Student: The target is bacterial mannose-6-phosphate isomerase: MSEINQLGKVYERPWGTYQTINFTDKSQTKIITVKPQGQLSLQKHFKRAEHWVVVTGRPTITVDDNVREYNVGEHIFIPKEAVHRLENFTDSDIQIIEVQVGDYLGEDDIVRLEDIYKRS

The starting antibody Fv, numbered sequentially along each chain, is: VH: QVQLVQSGAEVKKPGASVKVSCKGSGYTFTDYMIHWVRQAPGQRLEWIGEIFPRIDFTKYNQKFKGRVTLTVDISASTAYMELSSLRSEDTAVYYCARALLGRLLPGTLDIWGQGTLVTVSS VL: DVVMTQSPLSLPVTPGEPASISCRSSQSLFRLVLGRKLNWYLQKPGQSPQLLIYGASNRASGVPDRFSGSGSGTDFTLKISRVEAEDVGVYYCMQSVQAPYTFGQGTKVEIK

In silico complex, binder last:
């Protein structure tokens, strides 16, 4: 199985979509769109860190013990191994830009600690 | 059935190295962390480290001062623990264990190998 | 390192009677999102450890309901409502809030 997303391809998930819009040797940039009431898995990554910028809506974001709503324009840093989650409890789509940074950016660098859609 | 089967007992002299194997079966080997834990005679359990077979990730108890190396052979569904510069205090039963995944479960060891006695004596 | 302290270290019991084991940690094992990072294991004579309780209070698959765990923060308890002969062995608490993961000294439960 490919561990690398196709540039520009929109991947559908129960909670919304993601799309890789740029790749470099040590970075991957994604647009993540979460539909109303969508919840990504509670997860962590071992070999990459992530930077999120809220573009649309008011997502609820978890990073370790910090859980709160974020406004458009806010930046969220997710260190390697940090437990994190993106959730939309509002009635409109939310969207973030995610920049992944690390020596390994494969989609198999994930542990899902909780997934309401039972994908694990 | 899910199981972890370890290599047999070893007797070593001080200063030598030992490499213990741990073969997983009955589950997808690359989906779970493998932890290593030891127990000296009559003593509490002591965590050595963990390895995620899917990716190049290990974490070690610093007590072992870089004397321990954890590796995997994914094609053989086998994890290895190598401990070098052995001392008599390293005499223990060494266990591998599979960690459960899930919200409450990191570091929760649900399946244990049978243990491997390593005896270090002059 | 997080220090785990069990009491008692030796617990002779009469079959059919309750037993209680205490475990204290040197720092809080609670995490807001992940819950309580405290597990209990039983090591029966001559066997590998087996998981009894995870997340302080959740019974592992196949564990009888006579076993229960409770506690918060730094103070945790494992209870056996009615001890049976098969329950003998050494009970260990373990924290998994931060590496190195650490175990208590063990509580040896035996039939008197």
């Amino acid at each position: 199985m490919s561990e690398i997303n196709q540039l520009g391809k929109v991947y559908e998930r129960p909670w919304g979509t993601y799309q890789t819009i740029n790749f470099t040797d040590k970075s991957q940039t994604k647009i993540i769109t979460v539909k109303p009431q969508g919840q990504l898995s509670l997860q962590k990554h071992f070999k990459r860190a992530e930077h999120w910028v809220v573009v649309t809506g008011r997502p609820t974001i978890t990073v370790d013990d910090n859980v709160r709503e974020y406004n458009v324009g806010e930046h969220i840093f997710i260190p390697k191994e940090a437990v994190h989650r993106l959730e939309n409890f509002t009635d409109s789509d939310i969207q973030i830009i995610e920049v992944q940074v690390g020596d390994y950016l494969g989609e198999d660098d994930i542990v899902r600690l909780e997934d309401i859609y039972k994908r694990s | 059935q899910v199981q972890l089967v370890q290599s047999g007992a070893e007797v070593k002299k001080p200063g030598a190295s030992v490499k213990v194997s741990c073969k997983g079966s009955g589950y997808t080997f690359t989906d779970y962390m493998i932890h290593w834990v030891r127990q000296a005679p009559g003593q509490r359990l002591e965590w050595i480290g963990e390895i995620f077979p899917r990716i190049d990730f290990t974490k070690y108890n610093q007590k072992f001062k870089g004397r321990v190396t954890l590796t995997v052979d994914i094609s053989a569904s086998t994890a290895y623990m190598e401990l070098s510069s052995l001392r008599s205090e390293d005499t223990a039963v060494y266990y591998c264990a599979r960690a459960l995944l899930g919200r409450l479960l990191p570091g929760t060891l649900d399946i244990w190998g049978q243990g491997t006695l390593v005896t270090v004596s002059s | 390192d997080v220090v785990m302290t069990q009491s008692p270290l030796s617990l002779p019991v009469t079959p059919g009677e309750p037993a209680s084991i205490s475990c204290r940690s040197s720092q809080s094992l609670f995490r807001l999102v992940l819950g309580r990072k405290l597990n209990w294991y039983l090591q029966k004579p001559g066997q590998s450890p087996q998981l009894l309780i995870y997340g302080a209070s959740n019974r592992a698959s196949g564990v009888p309901d006579r076993f229960s765990g409770s506690g918060s923060g730094t103070d945790f308890t494992l209870k056996i409502s009615r001890v049976e002969a098969e329950d003998v062995g050494v009970y260990y608490c373990m924290q998994s809030v931060q590496a190195p993961y650490t175990f208590g000294q063990g509580t040896k439960v035996e039939i008197k």

Tutor: Every structure and binding outcome here is a computed prediction, not a measurement.

Student: The first mutant combines heavy-chain F57I with light-chain L32H+L34R. F57 rests against target F46 and E81, L32 against D65, and L34 against V83. Is binding enhanced?

Tutor: No, predicted binding is greatly diminished, and no reliable pose emerges. Losing nonpolar contact at several sites may be responsible. The starting sequence remains our working design.

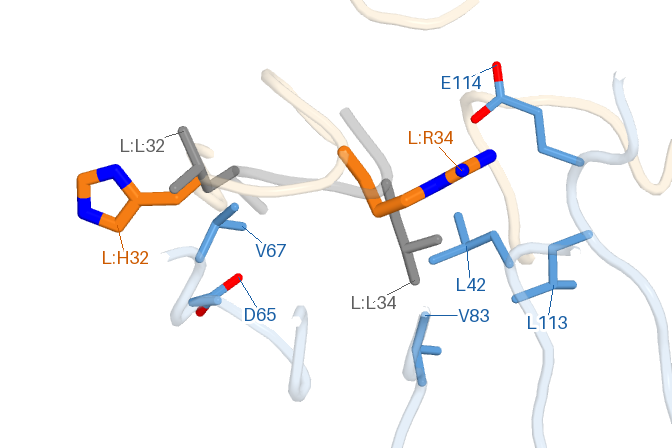
Light-chain L32H+L34R near target D65 and V83, with old side chains gray, new ones orange and target residues blue. These views use one predicted model apiece and draw its polar contacts as dashes; a bond that most other predictions lack is treated as absent in the text.

Student: Next is heavy-chain R54H+F57H with light-chain V33R. R54 hydrogen-bonds to the target backbone at D108 and I110, F57 covers F46, and V33 meets L42 and T62. How is the bound state affected?

Tutor: It is predicted to be strongly destabilised, with no dependable geometry. Histidine may fall short of that backbone, and arginine may suit target L42 poorly.

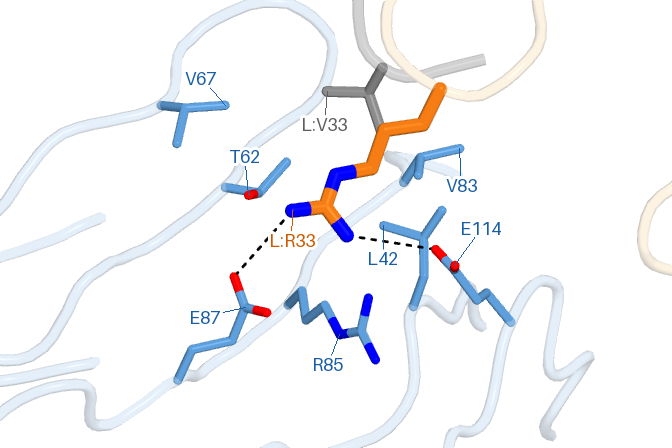
Light-chain V33R near target L42, T62 and R85.

Student: Heavy-chain R54Y+L101Y+G102N replaces that same arginine, a leucine against target V111, and a glycine grazing target R112 and L113. Does it bind more tightly than the working design?

Tutor: No, modelled binding is far weaker and the placement uncertain. Lost arginine hydrogen bonds or crowding by larger residues could each contribute.

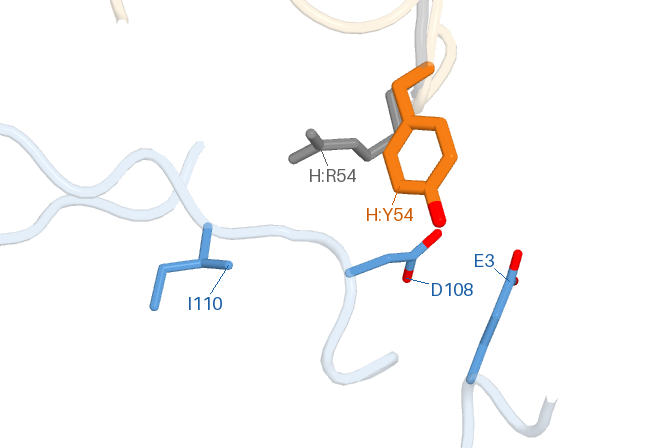
Heavy-chain R54Y near target D108 and I110.

Student: How does heavy-chain F52L+G102P alter the interaction? F52 lies against target F46 and V111, while G102 skims R112 and L113.

Tutor: The predicted interaction is diminished. L52 reaches only target F46, P102 makes no lasting contact, and heavy-chain R103 loses its backbone hydrogen bond to target L113 and its salt bridge to E114. Leucine may be too small, and proline may distort the loop.

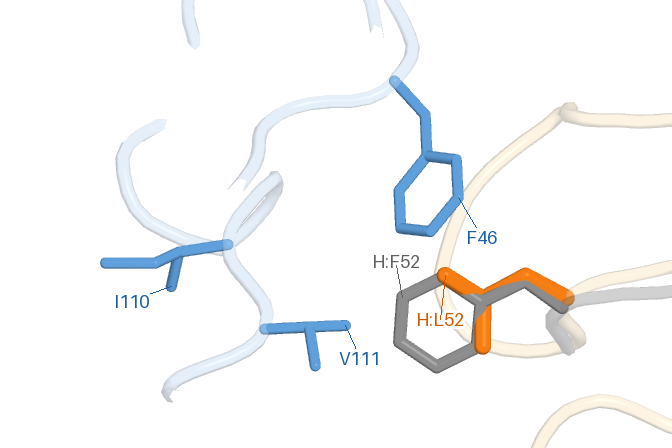
Heavy-chain F52L beside target F46 and V111.

Student: Characterise heavy-chain R54N+L101M with light-chain V33F. The original residues meet target D108 and I110, V111, and L42 and T62, respectively.

Tutor: Impaired binding is predicted. N54 loses the backbone hydrogen bonds, probably being too short, and M101 only brushes target F46 and V111. F33 adds target V67, but heavy-chain F52 leaves V111, and heavy-chain R103 trades its hydrogen bond with L113 for packing.

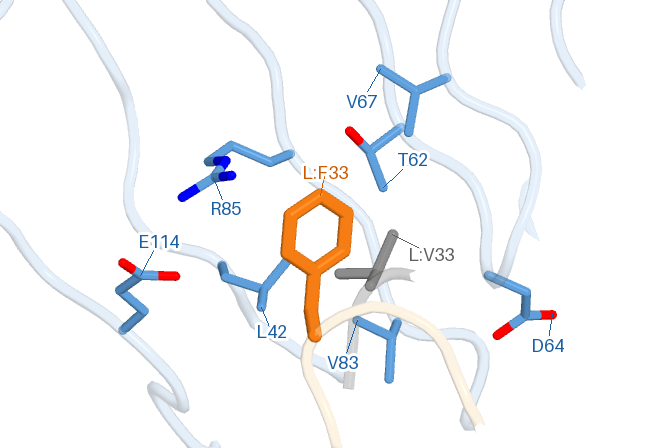
Light-chain V33F beside target L42, T62 and V67.

Student: Should heavy-chain F57W+G102S keep, gain or lose binding? F57 touches target F46 and E81, and G102 skims R112 and L113.

Tutor: It is expected to gain, and becomes the working design. W57 keeps both contacts and adds target K47, while S102 just brushes L113. The larger ring plausibly covers more surface, though neither change is tested alone.

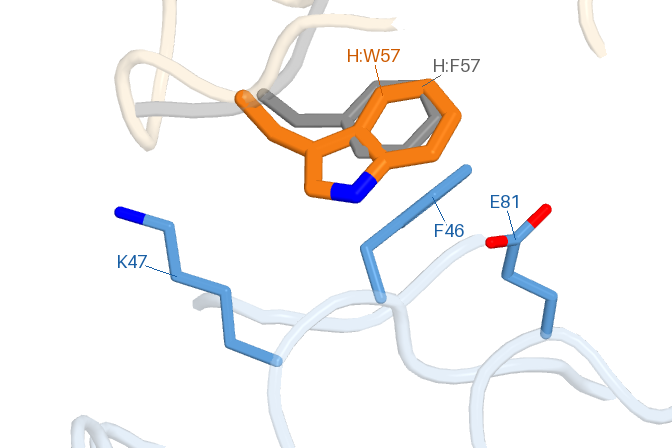
Heavy-chain F57W beside target F46, K47 and E81.

Student: Now take heavy-chain I55Y with light-chain L32I. I55 nestles among target F46, K47, D108 and D109, and L32 contacts D65. Is binding enhanced?

Tutor: No, it is sharply diminished in the prediction, which gives no trustworthy pose. Tyrosine may be too bulky for such a surrounded position.

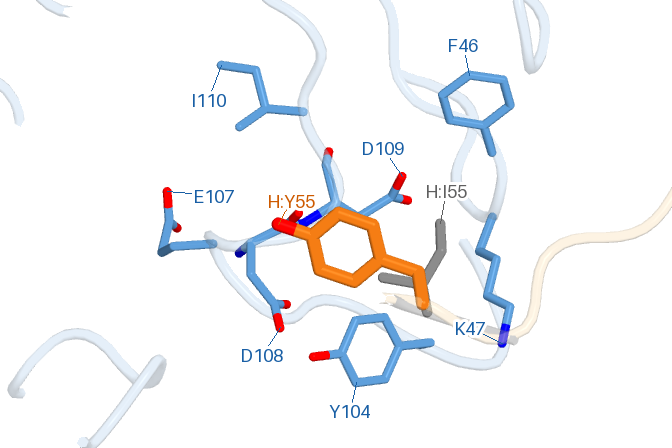
Heavy-chain I55Y, overlaid on the earlier design's pose, near target F46, K47 and D109.

Student: What does heavy-chain I55P with light-chain L34I do to the bound state? I55 also hydrogen-bonds through its backbone to target K47, while L34 now only grazes V83 and L113.

Tutor: The modelled complex is severely destabilised, and its contacts are unresolved. Proline restricts the backbone and lacks an amide hydrogen, so it could disrupt the loop facing target K47.

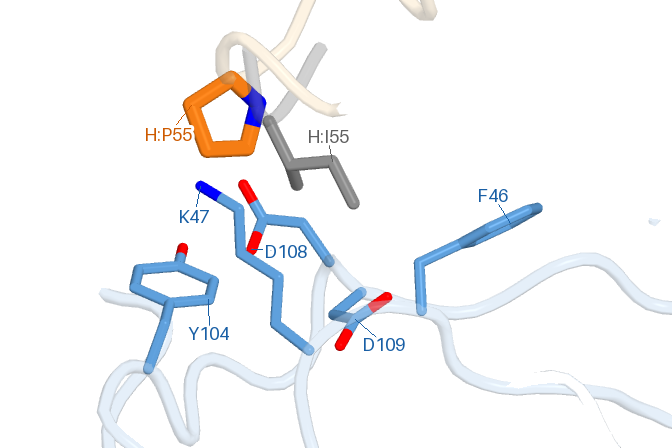
Heavy-chain I55P, overlaid on the earlier design's pose, near target F46 and K47.

Student: Heavy-chain I55Q+R103Y changes that same isoleucine and the arginine whose backbone pairs with target L113. Does it bind more tightly?

Tutor: No, predicted binding is much weaker, without a credible pose. Glutamine may be too polar beside target F46, and tyrosine removes a positive charge near target E114.

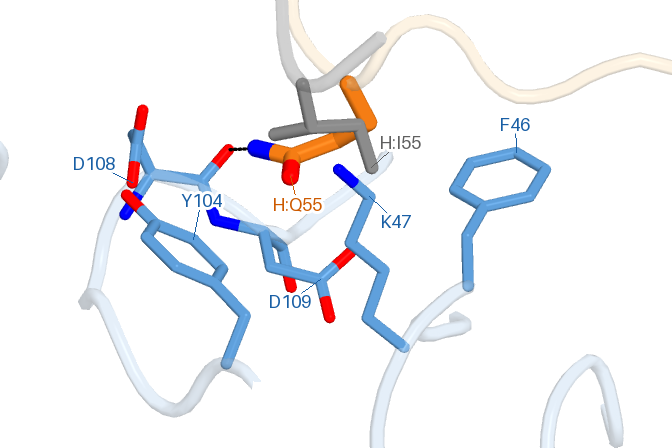
Heavy-chain I55Q near target F46, K47 and D108.

Student: How does heavy-chain W57F with light-chain R31H alter the interaction? W57 spans target F46, K47 and E81, and R31 lightly touches D65.

Tutor: The computed interaction is greatly diminished. F57 gives up target K47, while H31 settles against D64. That fits a preference for tryptophan, but losing arginine's charge near the target's aspartates may also matter.

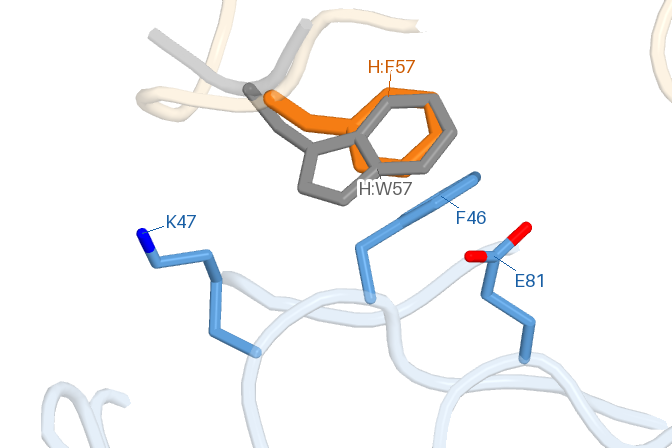
Heavy-chain W57F beside target F46, K47 and E81.

Student: Characterise heavy-chain F52E with light-chain R31A. F52 bridges target F46 and V111, and R31 grazes D65.

Tutor: Binding is predicted to be impaired, and the pose shifts. E52 keeps only target F46, and A31 still grazes D65. Heavy-chain L101 and L104 gain contacts, but heavy-chain R54 stops packing against target D108, as does light-chain V33 against L42. A carboxylate probably suits the nonpolar patch poorly.

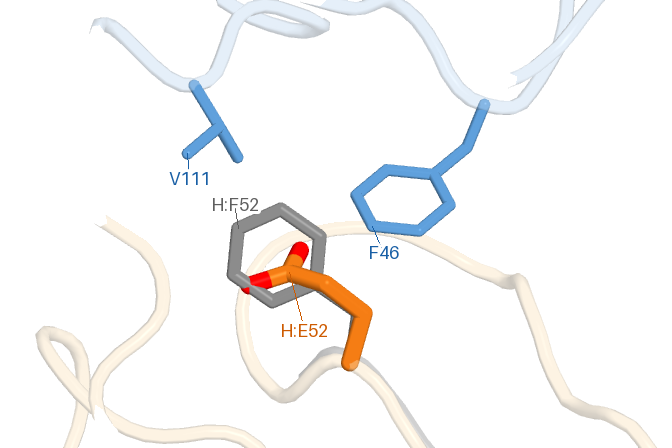
Heavy-chain F52E beside target F46 and V111.

Student: Would light-chain L32Q+L34D keep, gain or lose binding? L32 packs against target D65 and hydrogen-bonds to it through the backbone, while L34 skims V83 and L113.

Tutor: It is expected to lose binding. Q32 preserves both interactions, D34 instead grazes target Y117, and light-chain V33 picks up V83. The contacts explain little, though adding an acid near an acidic surface may be costly.

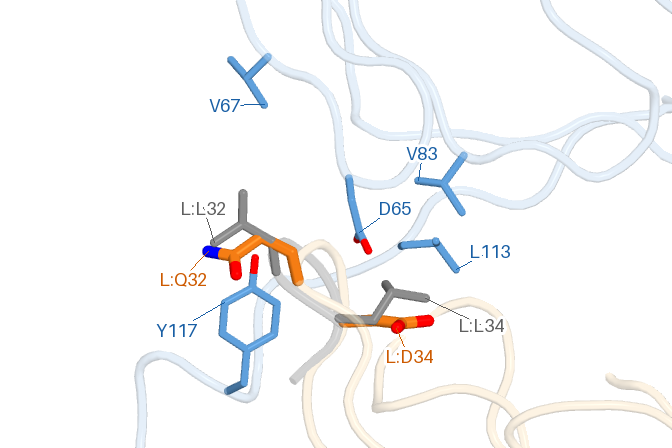
Light-chain L32Q+L34D near target D65, V83 and Y117.

Student: Consider heavy-chain L101D+R103Y with light-chain V33Y, at positions contacting target V111, L113 and L42, respectively. Is binding enhanced?

Tutor: No, predicted binding falls steeply, leaving no reliable arrangement. Aspartate against nonpolar target V111 is one plausible cause, and either tyrosine could add to it.

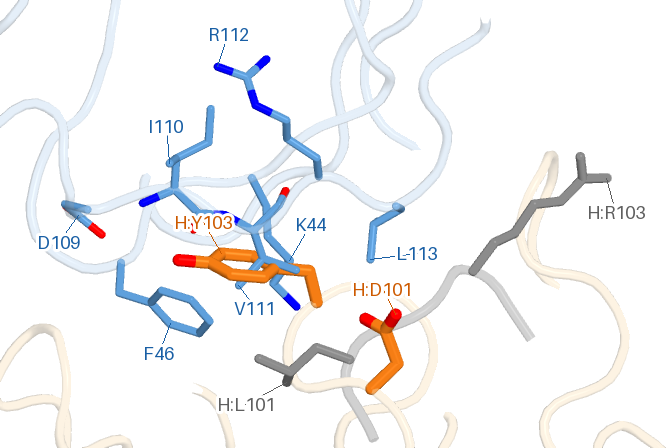
Heavy-chain L101D+R103Y, overlaid on the earlier design's pose, near target V111 and L113.

Student: How does heavy-chain L104P+P106L+T108V affect the bound state? P106 grazes target L113, and the other two make no consistent contact.

Tutor: It is stabilised in the prediction, so this becomes the working design. L106 packs against target L113, and heavy-chain R103 gains contact with L42. Leucine's longer reach may help, while P104 and V108, still without steady contacts, might shape the loop.

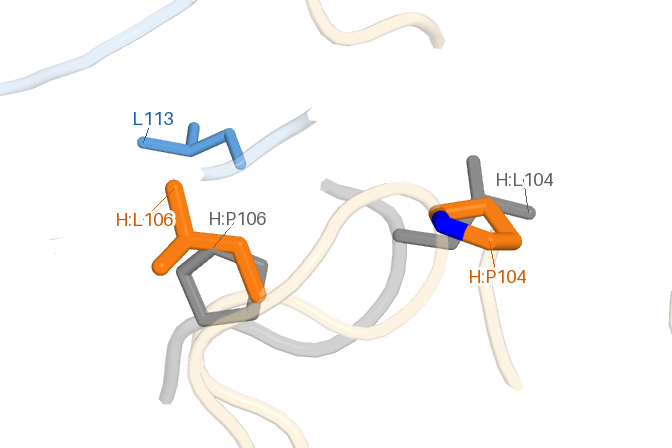
Heavy-chain L104P+P106L with target L113.

Student: Heavy-chain L100I with light-chain K37R changes two residues lacking steady target contact. Does it bind more tightly than the working design?

Tutor: Yes, it is predicted to bind more tightly, and both changes are kept. Neither new residue engages the target steadily. Heavy-chain S102 now packs against target L113, while heavy-chain R103 loses packing against L42 and L113. An indirect effect on loop shape is possible, but the contacts do not settle it.

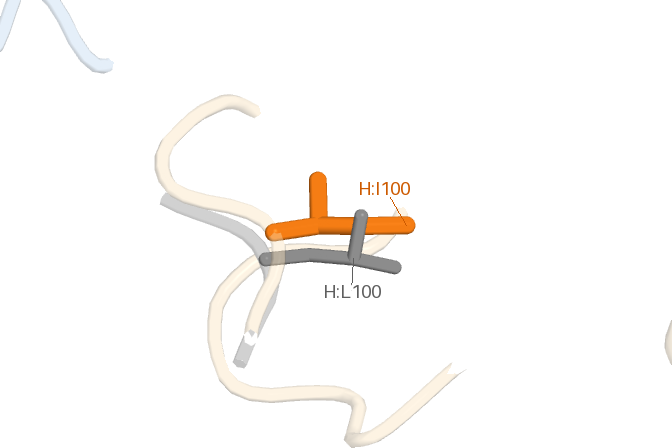
Heavy-chain L100I, with no target residue close enough to draw.

Student: Which design is best overall?

Tutor: The one carrying heavy-chain F57W+L100I+G102S+L104P+P106L+T108V and light-chain K37R, with a confidently modelled interface and far better predicted binding than the start: VH: QVQLVQSGAEVKKPGASVKVSCKGSGYTFTDYMIHWVRQAPGQRLEWIGEIFPRIDWTKYNQKFKGRVTLTVDISASTAYMELSSLRSEDTAVYYCARAILSRPLLGVLDIWGQGTLVTVSS VL: DVVMTQSPLSLPVTPGEPASISCRSSQSLFRLVLGRRLNWYLQKPGQSPQLLIYGASNRASGVPDRFSGSGSGTDFTLKISRVEAEDVGVYYCMQSVQAPYTFGQGTKVEIK

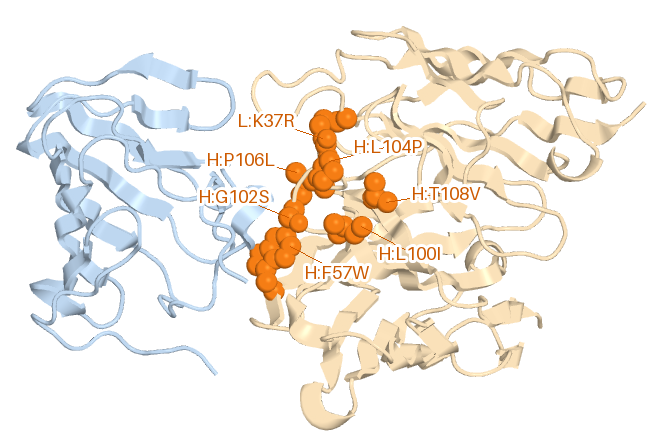
The final complex, with the target pale blue, the binder pale orange and side chains differing from the start as orange spheres.

Student: So what does this target want from a binder?

Tutor: The predictions favor nonpolar cover over target F46 and V111, supplied by heavy-chain M33, F52, I55, W57 and L101, with aromatic rings at 52 and 57 and aliphatic side chains at 55 and 101. Heavy-chain S102 and L106 pack against target L113, and light-chain V33 against L42.

They also favor keeping the polar links: heavy-chain R54 to the target backbone at D108 and I110, heavy-chain K59 to E81, and heavy-chain R103 to E114 and the L113 backbone. Light-chain R31 and L32 hold target D65.

They disfavor acids facing the nonpolar patches, loss of the contacting arginines, proline at heavy-chain 55 or 102, and bulky replacements at heavy-chain 55 or light-chain 33. Since every mutant combines changes, each single-position preference remains an inference.